# Reading a nanobody interface on an actinomycete TrkA domain

The starting design is a 116-residue nanobody that lays all three CDRs across the strands and adjoining loops of a TrkA domain protein from Actinomycetes. All structures and binding outcomes here are computed, not measured.

Target: MGKGVHIQELPGLGTRYDVDLRSSDGERVSIVVSRDGKRHLYVFTSRSDEPAAVVELTEEQARKIGAVLAGTFFTD

Starting nanobody: QLQLVESGGGLVQAGGSMRLSCAASGSIALYLMGWHRQAPGKQRELVAAIFLGVTGYDDSVKGRFTISRDNTKNTVYLQMNSLKVEDTAVYYCARQDRYDSDPIYWGQGTQVTVSS

This is the structural model for those sequences.
């Protein structure tokens, strides 16, 4: 298992990434990158199998969010 | 032991519709679920797959088939419209577990025959 990221190929769909937040409350993020480049971001805030939120992102939107999260998005 | 039981197959005229069901004896919620088919003399091929709210289809069925699921019933469906003779096959339900090294669970299959 990677460093908190589990990767699974989803034949016919794309690639699933499960990001383990190592939360005792079951908090985790699952991301599906579809073959067409769209992403579905699923947020789990408990151990429930039902996500608390889902957001569909284009590739460009995902890059912006990633840059903000990583601290690499700068404005002068 | 997880069991998958397909139903809903049978004989249908070309242009018709048919709905397949796959009842699972356990949870399907966080697993990749799929429908595969095997025509006589051919390899088993993926037809449609669903994970959470994301679906995917083989090009030969896109626009005609719809995969869906009901997590409260542990059931996956395949709605097949505008059926063609080429869709004739045994249709299998599958659950792929979280890790790629895990086995794929298969149902027994249900025959779909499309007559012209």
């Amino acid at each position: 298992m990677g460093k908190g990221v589990h990767i699974q190929e989803l034949p016919g769909l794309g690639t699933r990434y499960d990001v383990d937040l190592r939360s005792s409350d079951g908090e985790r993020v699952s991301i599906v990158v579809s073959r067409d480049g769209k992403r579905h971001l699923y947020v789990f805030t408990s151990r429930s199998d039902e996500p608390a939120a889902v957001v569909e992102l284009t590739e460009e939107q995902a890059r912006k969010i990633g840059a903000v999260l990583a601290g690499t998005f700068f404005t002068d | 032991q997880l069991q998958l039981v397909e139903s809903g197959g049978g004989l249908v005229q070309a242009g018709g519709s048919m709905r397949l069901s796959c009842a699972a004896s356990g949870s399907i919620a966080l697993y990749l679920m799929g429908w595969h088919r095997q025509a006589p003399g051919k390899q088993r091929e993926l037809v449609a797959a669903i994970f959470l709210g994301v679906t995917g289809y083989d090009d030969s069925v896109k626009g005609r088939f719809t995969i869906s699921r009901d997590n409260t019933k542990n059931t996956v469906y395949l709605q097949m419209n505008s059926l063609k003779v080429e869709d004739t096959a045994v249709y299998y339900c599958a659950r792929q577990d979280r890790y790629d090294s895990d086995p794929i669970y298969w149902g027994q299959g249900t025959q779909v025959t499309v007559s012209s």

Numbering is sequential along each chain, with no antibody scheme. In the middle of the interface, the binder's L32, A49, F51 and V54 cover a largely hydrophobic surface formed by target L10, L13, V32, H40 and Y42. CDR1 reaches target R16, F44 and D49, while CDR3 hydrogen-bonds to target H6 and Q8.

## G53→T

G53, in CDR2, makes a backbone hydrogen bond to target Y42. Scored against the start, the threonine mutant is predicted to bind far better, and it becomes the working design.

T53 keeps that bond, adds another to target Y42 and packs against it. The gain probably comes from offering both a hydroxyl and a methyl to a partly polar aromatic residue.

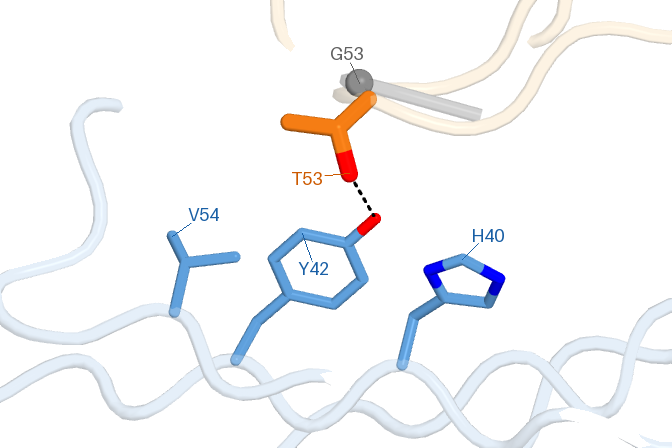
G53→T beside target H40, Y42 and V54, with the old residue gray, the new one orange and the target blue. The close-ups each come from a single predicted structure, whose polar contacts are dashed; only those that persist from model to model count as bonds in the text.

## A49→V, F51→G, D97→L, R98→T

A49 touches target L13, F51 lies against target L10, R16 and V32, and D97 and R98 bond to target Q8, with R98 also engaging target H6 and D18. Versus the working design, this mutant is predicted to be much the weaker binder.

It has no reliable pose to inspect, though losing the central phenyl ring could leave a cavity.

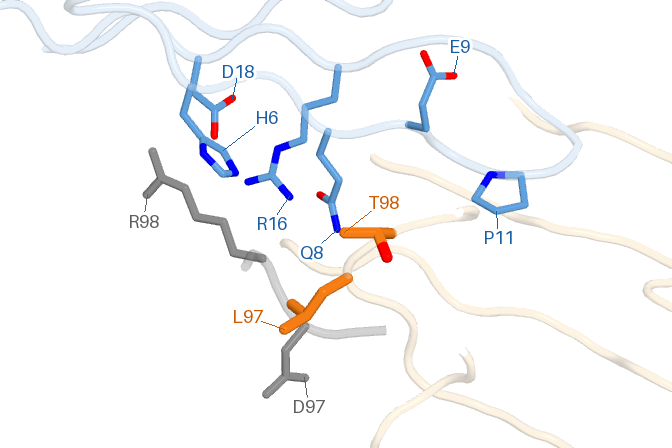
R98→T and D97→L, overlaid on the earlier pose, near target H6, Q8 and D18.

## F51→D, T53→L, Q96→V, R98→Y

These changes replace the central F51, T53 on target Y42, the salt bridge from R98 to target D18, and Q96, which grazes target Q8, E9 and P11. With them, affinity is expected to fall sharply.

The binding mode is uncertain. Burying a carboxylate among hydrophobic residues is one plausible cost.

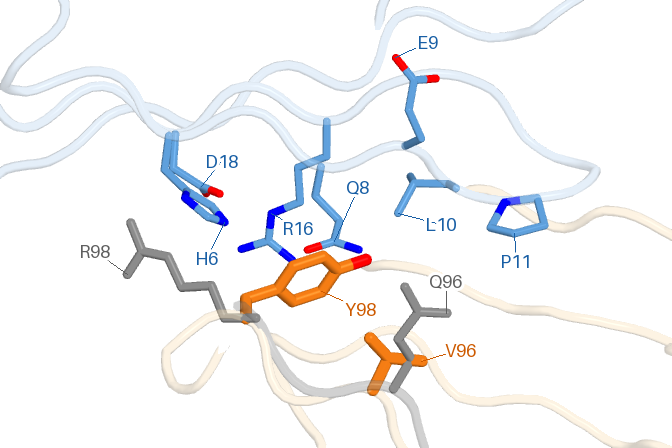
R98→Y and Q96→V near target H6, Q8, E9 and D18.

## L52→R, T55→V, Q96→V, Y99→R

L52 rests on target Y42 and Y99 on target H6, while T55 and Q96 only brush the surface. Scored against the working design, the mutant's predicted binding is far worse.

No convincing complex emerges. Both arginines replace packing residues and may bring charge that the site cannot satisfy.

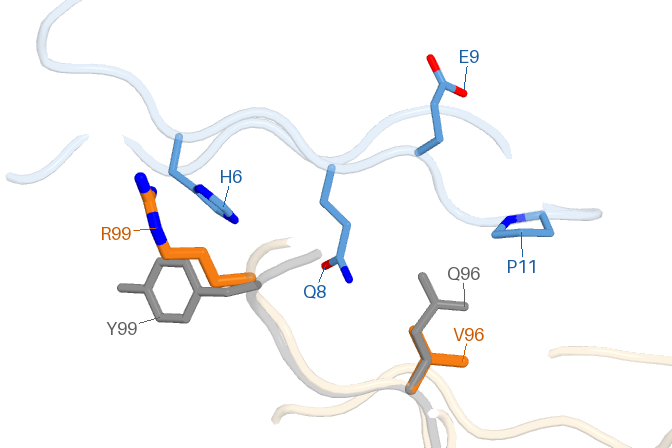
Y99→R and Q96→V, overlaid on the earlier pose, near target H6, Q8 and P11.

## L30→R, L52→V, V54→L, R98→N

L30 makes a backbone bond to target R16 and contacts target F44 and D49. The binder's L52 and V54 flank T53, and R98 pairs with target D18. This mutant is predicted to be a weaker binder than the working design.

R30 gains a salt bridge to target D49 but approaches the like-charged target R28, and T53 loses its backbone bond to target Y42. These costs may outweigh the new ion pair.

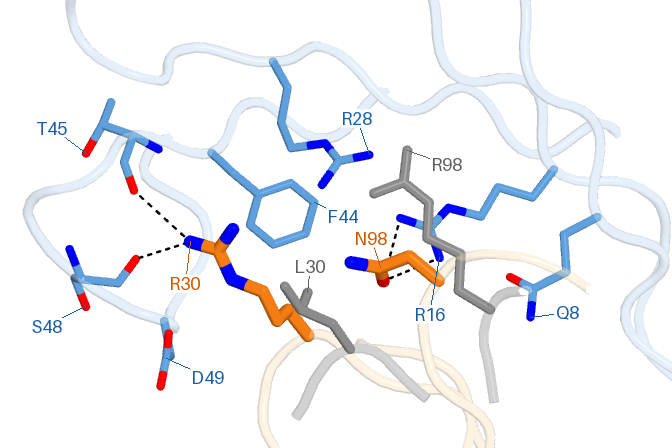
L30→R and R98→N among target R16, R28, F44 and D49.

## A29→R, A49→G, F51→Y, R98→Y

A29 touches target D49, A49 and F51 cover the target's central leucines, and R98 bridges to target D18. With these replaced, affinity is expected to decrease.

Y51 keeps the ring's partners and R29 reaches target E50. However, G49 nearly lets go of target L13, the salt bridge becomes a hydrogen bond, and L30 loses its bond to target R16. Any of these could contribute.

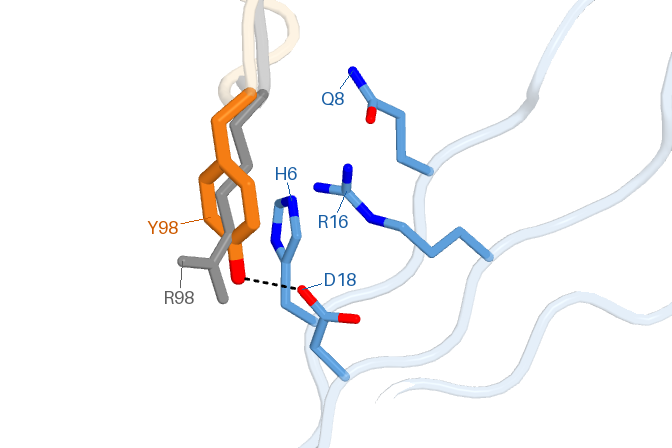
R98→Y beside target H6, Q8, R16 and D18.

## L30→N, A49→Y, T53→V, T55→Y

L30 lies on target F44, T53 bonds to target Y42, and A49 and, more faintly, T55 touch target L13. Set against the working design, modelled binding is judged far worse.

The mutant cannot be placed reliably. Tyrosine may be too large for position 49, and valine lacks the hydroxyl of T53.

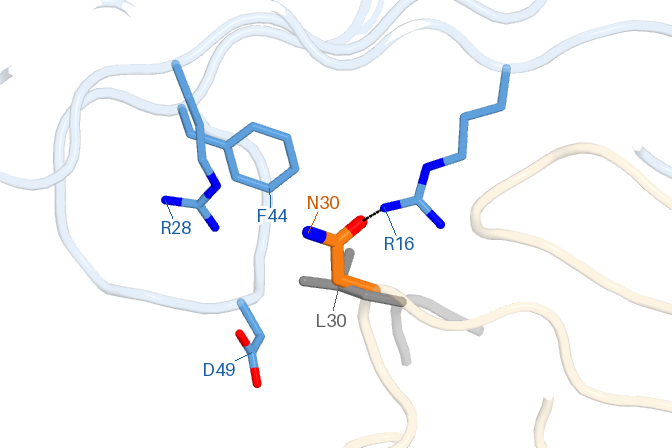
L30→N near target R16, R28, F44 and D49.

## L32→Y, V54→I, R98→S

L32 covers target L10 and L13, the binder's V54 meets target L13, V32 and H40, and R98 holds target H6, Q8 and D18. The mutant is predicted to be the stronger binder and becomes the working design.

Y32 keeps the leucine's partners and adds packing and a hydrogen bond to the backbone at target P11. I54 reaches target Y42, and Q96 now bonds to target Q8 and E9. Together these additions plausibly explain the gain, since S98 makes little contact.

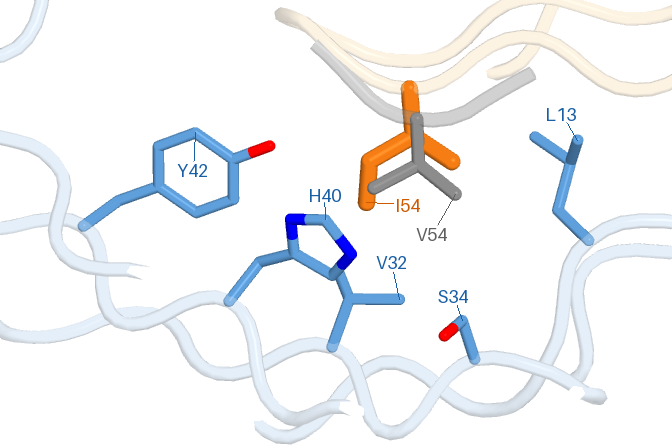
V54→I among target L13, V32, H40 and Y42.

## L30→Q, F51→I, S101→K

L30 sits on target F44 and D49, F51 spans target L10, R16 and V32, and S101 has no lasting contact. After these changes, affinity is expected to drop.

Q30 adds hydrogen bonds and K101 stays free, but I51 reaches only target L10 and L13, and neighbouring contacts loosen. A branched side chain probably fills this space less well than a flat ring.

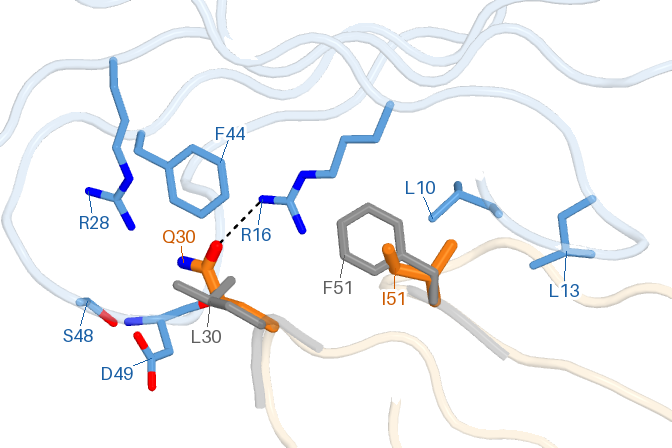
L30→Q and F51→I near target L10, L13, R16 and D49.

## A49→L, I54→Y, S101→H

A49 and I54 both press on target L13, while S101 has no steady partner. Scored against the working design, the mutant is predicted to bind far worse.

There is no trustworthy pose, but enlarging both residues around the same target leucine suggests crowding.

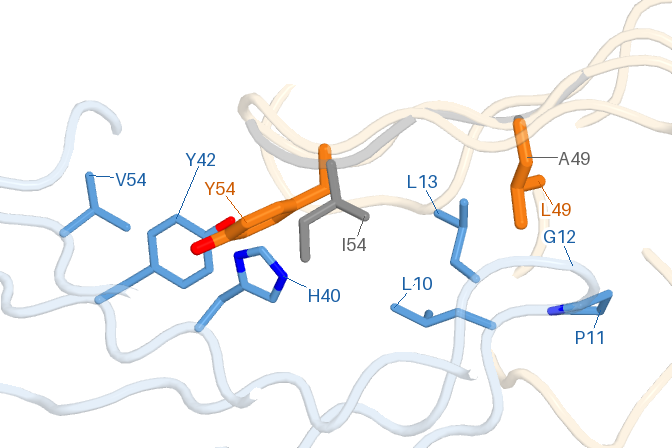
I54→Y and A49→L, overlaid on the earlier pose, near target L13, H40 and Y42.

## L52→T

L52 leans on target Y42, next to T53. Versus the working design, the threonine mutant is predicted to be a far weaker binder.

T52 itself packs against and hydrogen-bonds to target Y42, but T53 loses its entire hold on that residue. The new bond seems to displace a better arrangement next door.

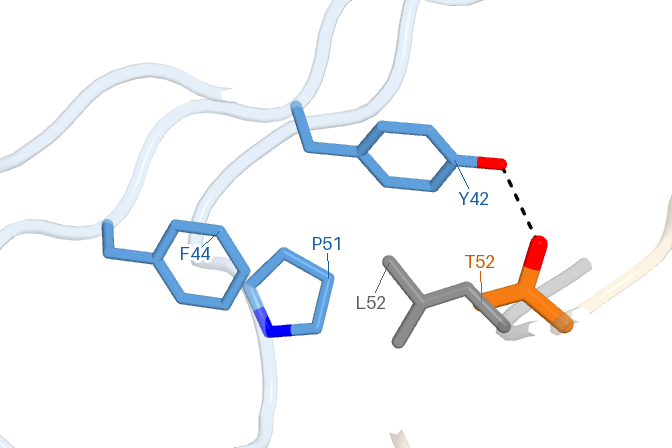
L52→T beside target Y42, F44 and P51.

## S98→R

S98 only grazes target Q8. With arginine restored, affinity is expected to stay about the same, and the working design keeps serine.

R98 regains backbone bonds to target H6 and Q8 and the salt bridge to target D18, perhaps offset by repulsion from target R16. The earlier gain therefore probably came from position 32 or 54.

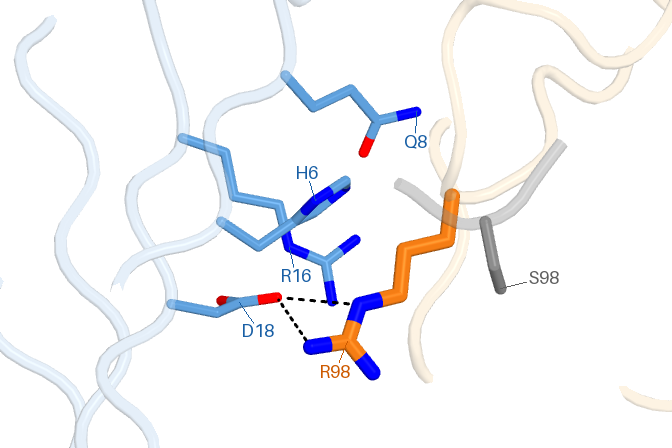
S98→R beside target H6, Q8, R16 and D18.

## L30→V, Y32→W, D97→T

L30, Y32 and D97 hydrogen-bond to target R16, P11 and Q8, respectively. Compared with the working design, computed binding is far worse.

The pose is unresolved. Tryptophan is bulkier than tyrosine and lacks its hydroxyl, but either other change could matter too.

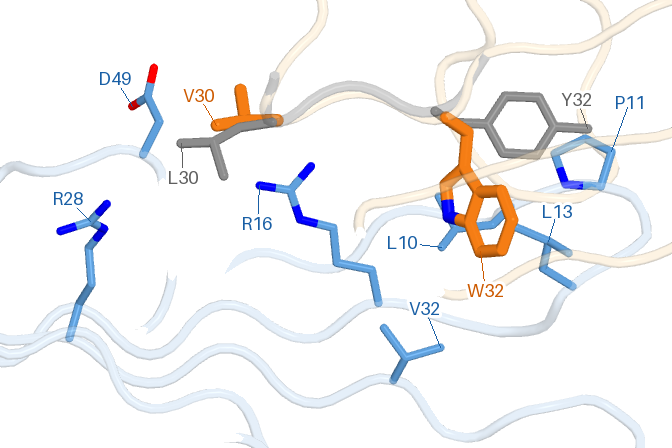
L30→V and Y32→W, overlaid on the earlier pose, near target L10, P11, R16 and D49.

## A29→G, T53→R, S98→Y, Y99→W

A29 contacts target D49, T53 grips target Y42, S98 skims target Q8, and Y99 rests on target H6. This mutant is predicted to bind more weakly than the working design.

R53 leaves target Y42 for the target's V54, while G29 and W99 make no steady contact. New bonds from Y98 to target H6 and D18 apparently cannot compensate.

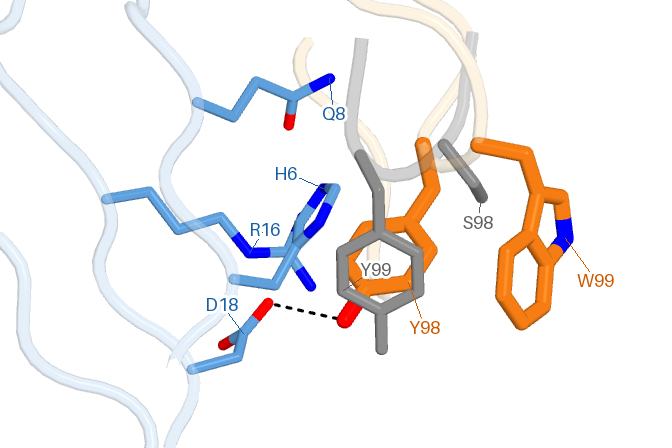
S98→Y and Y99→W near target H6, Q8, R16 and D18.

## Y32→P, L52→R, T53→A, D100→T

Y32 covers target L10, P11 and L13, L52 and T53 hold target Y42, and D100 brushes target Q8. With these changes, affinity is expected to decrease steeply.

No dependable pose results, plausibly because both patches are disturbed at once. Proline may also distort the backbone.

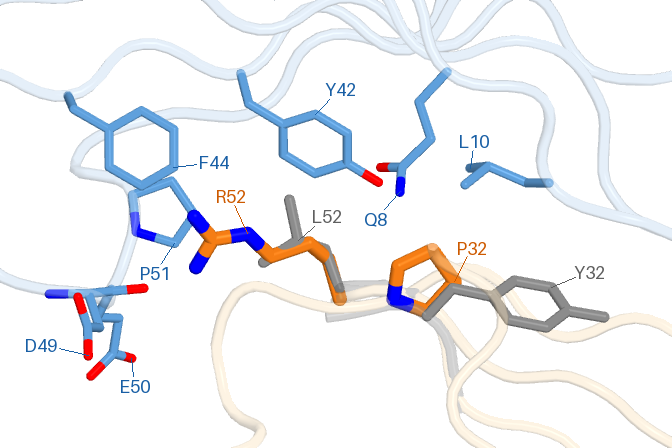
Y32→P and L52→R, overlaid on the earlier pose, near target L10, Y42 and F44.

## I54→V, Y57→F, S98→R, Y99→Q

I54 contacts target L13, V32, H40 and Y42, and Y57 has no steady partner. S98 skims target Q8 and Y99 lies on target H6. Scored against the working design, the mutant is predicted to bind better, and it is carried forward.

The binder's V54 gives up target Y42, F57 remains free, R98 makes a backbone bond to target H6, and Q99 hardly touches. These contacts do not explain the gain.

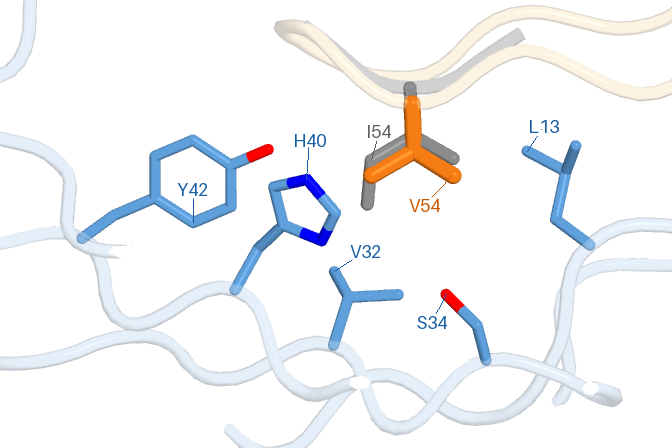
I54→V among target L13, V32, H40 and Y42.

## Y32→K, G56→S, R98→F

Y32 packs against and bonds to target P11, G56 grazes target G12 and L13, and R98 bonds to target H6. Versus the new working design, this mutant is predicted to be far weaker.

K32 keeps the bond to target P11 but not the packing, S56 bonds to target G12, and F98 lies on target H6. Meanwhile the binder's V54 loses target L13, and Q96 loses target Q8. Those losses, and a charge beside leucines, may explain the drop.

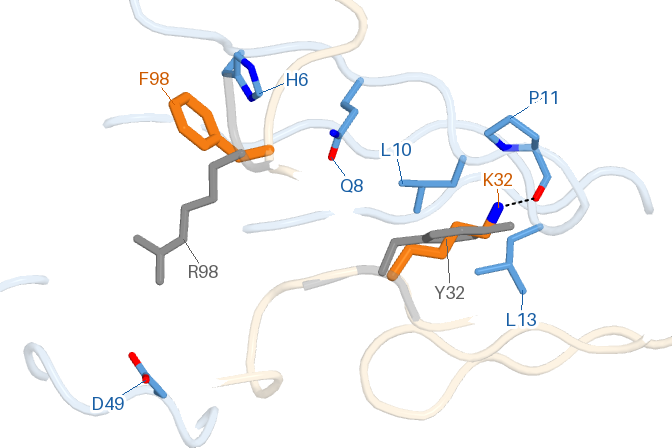
R98→F and Y32→K near target H6, Q8, L10 and P11.

## What the target asks of a binder

The best design overall comes from the I54→V, Y57→F, S98→R, Y99→Q mutant: QLQLVESGGGLVQAGGSMRLSCAASGSIALYYMGWHRQAPGKQRELVAAIFLTVTGFDDSVKGRFTISRDNTKNTVYLQMNSLKVEDTAVYYCARQDRQDSDPIYWGQGTQVTVSS

Its net changes are L32→Y, G53→T, Y57→F and Y99→Q. It has a confidently modelled interface and is predicted to bind far better than the start.

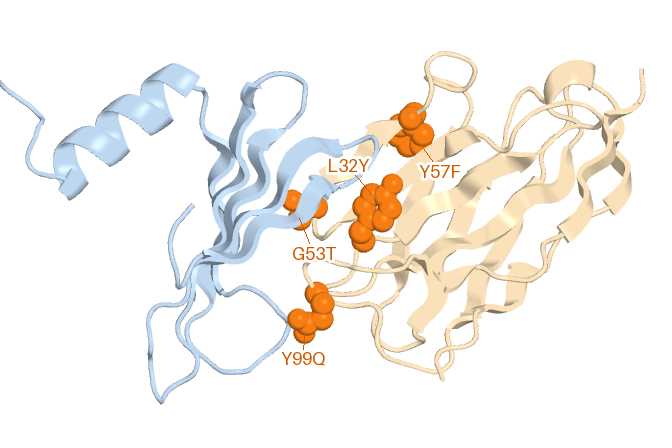
The final complex, with the target pale blue, the binder pale orange and side chains that differ from the start as orange spheres.

The predictions favor threonine at binder position 53 and leucine at 52, together holding target Y42. Each preference is supported by a single change. Less directly, the combined changes favor tyrosine at 32 against target P11, phenylalanine at 51 over target L10 and V32, alanine at 49, valine or isoleucine at 54, and leucine at 30 against target F44. In CDR3, positions 96 to 98 hydrogen-bond along target H6, Q8 and E9, and serine and arginine serve about equally at 98.

The predictions disfavor charge or excess bulk on the central hydrophobic surface, loss of the ring at 51, and new polar contacts that cost T53 its hold on target Y42.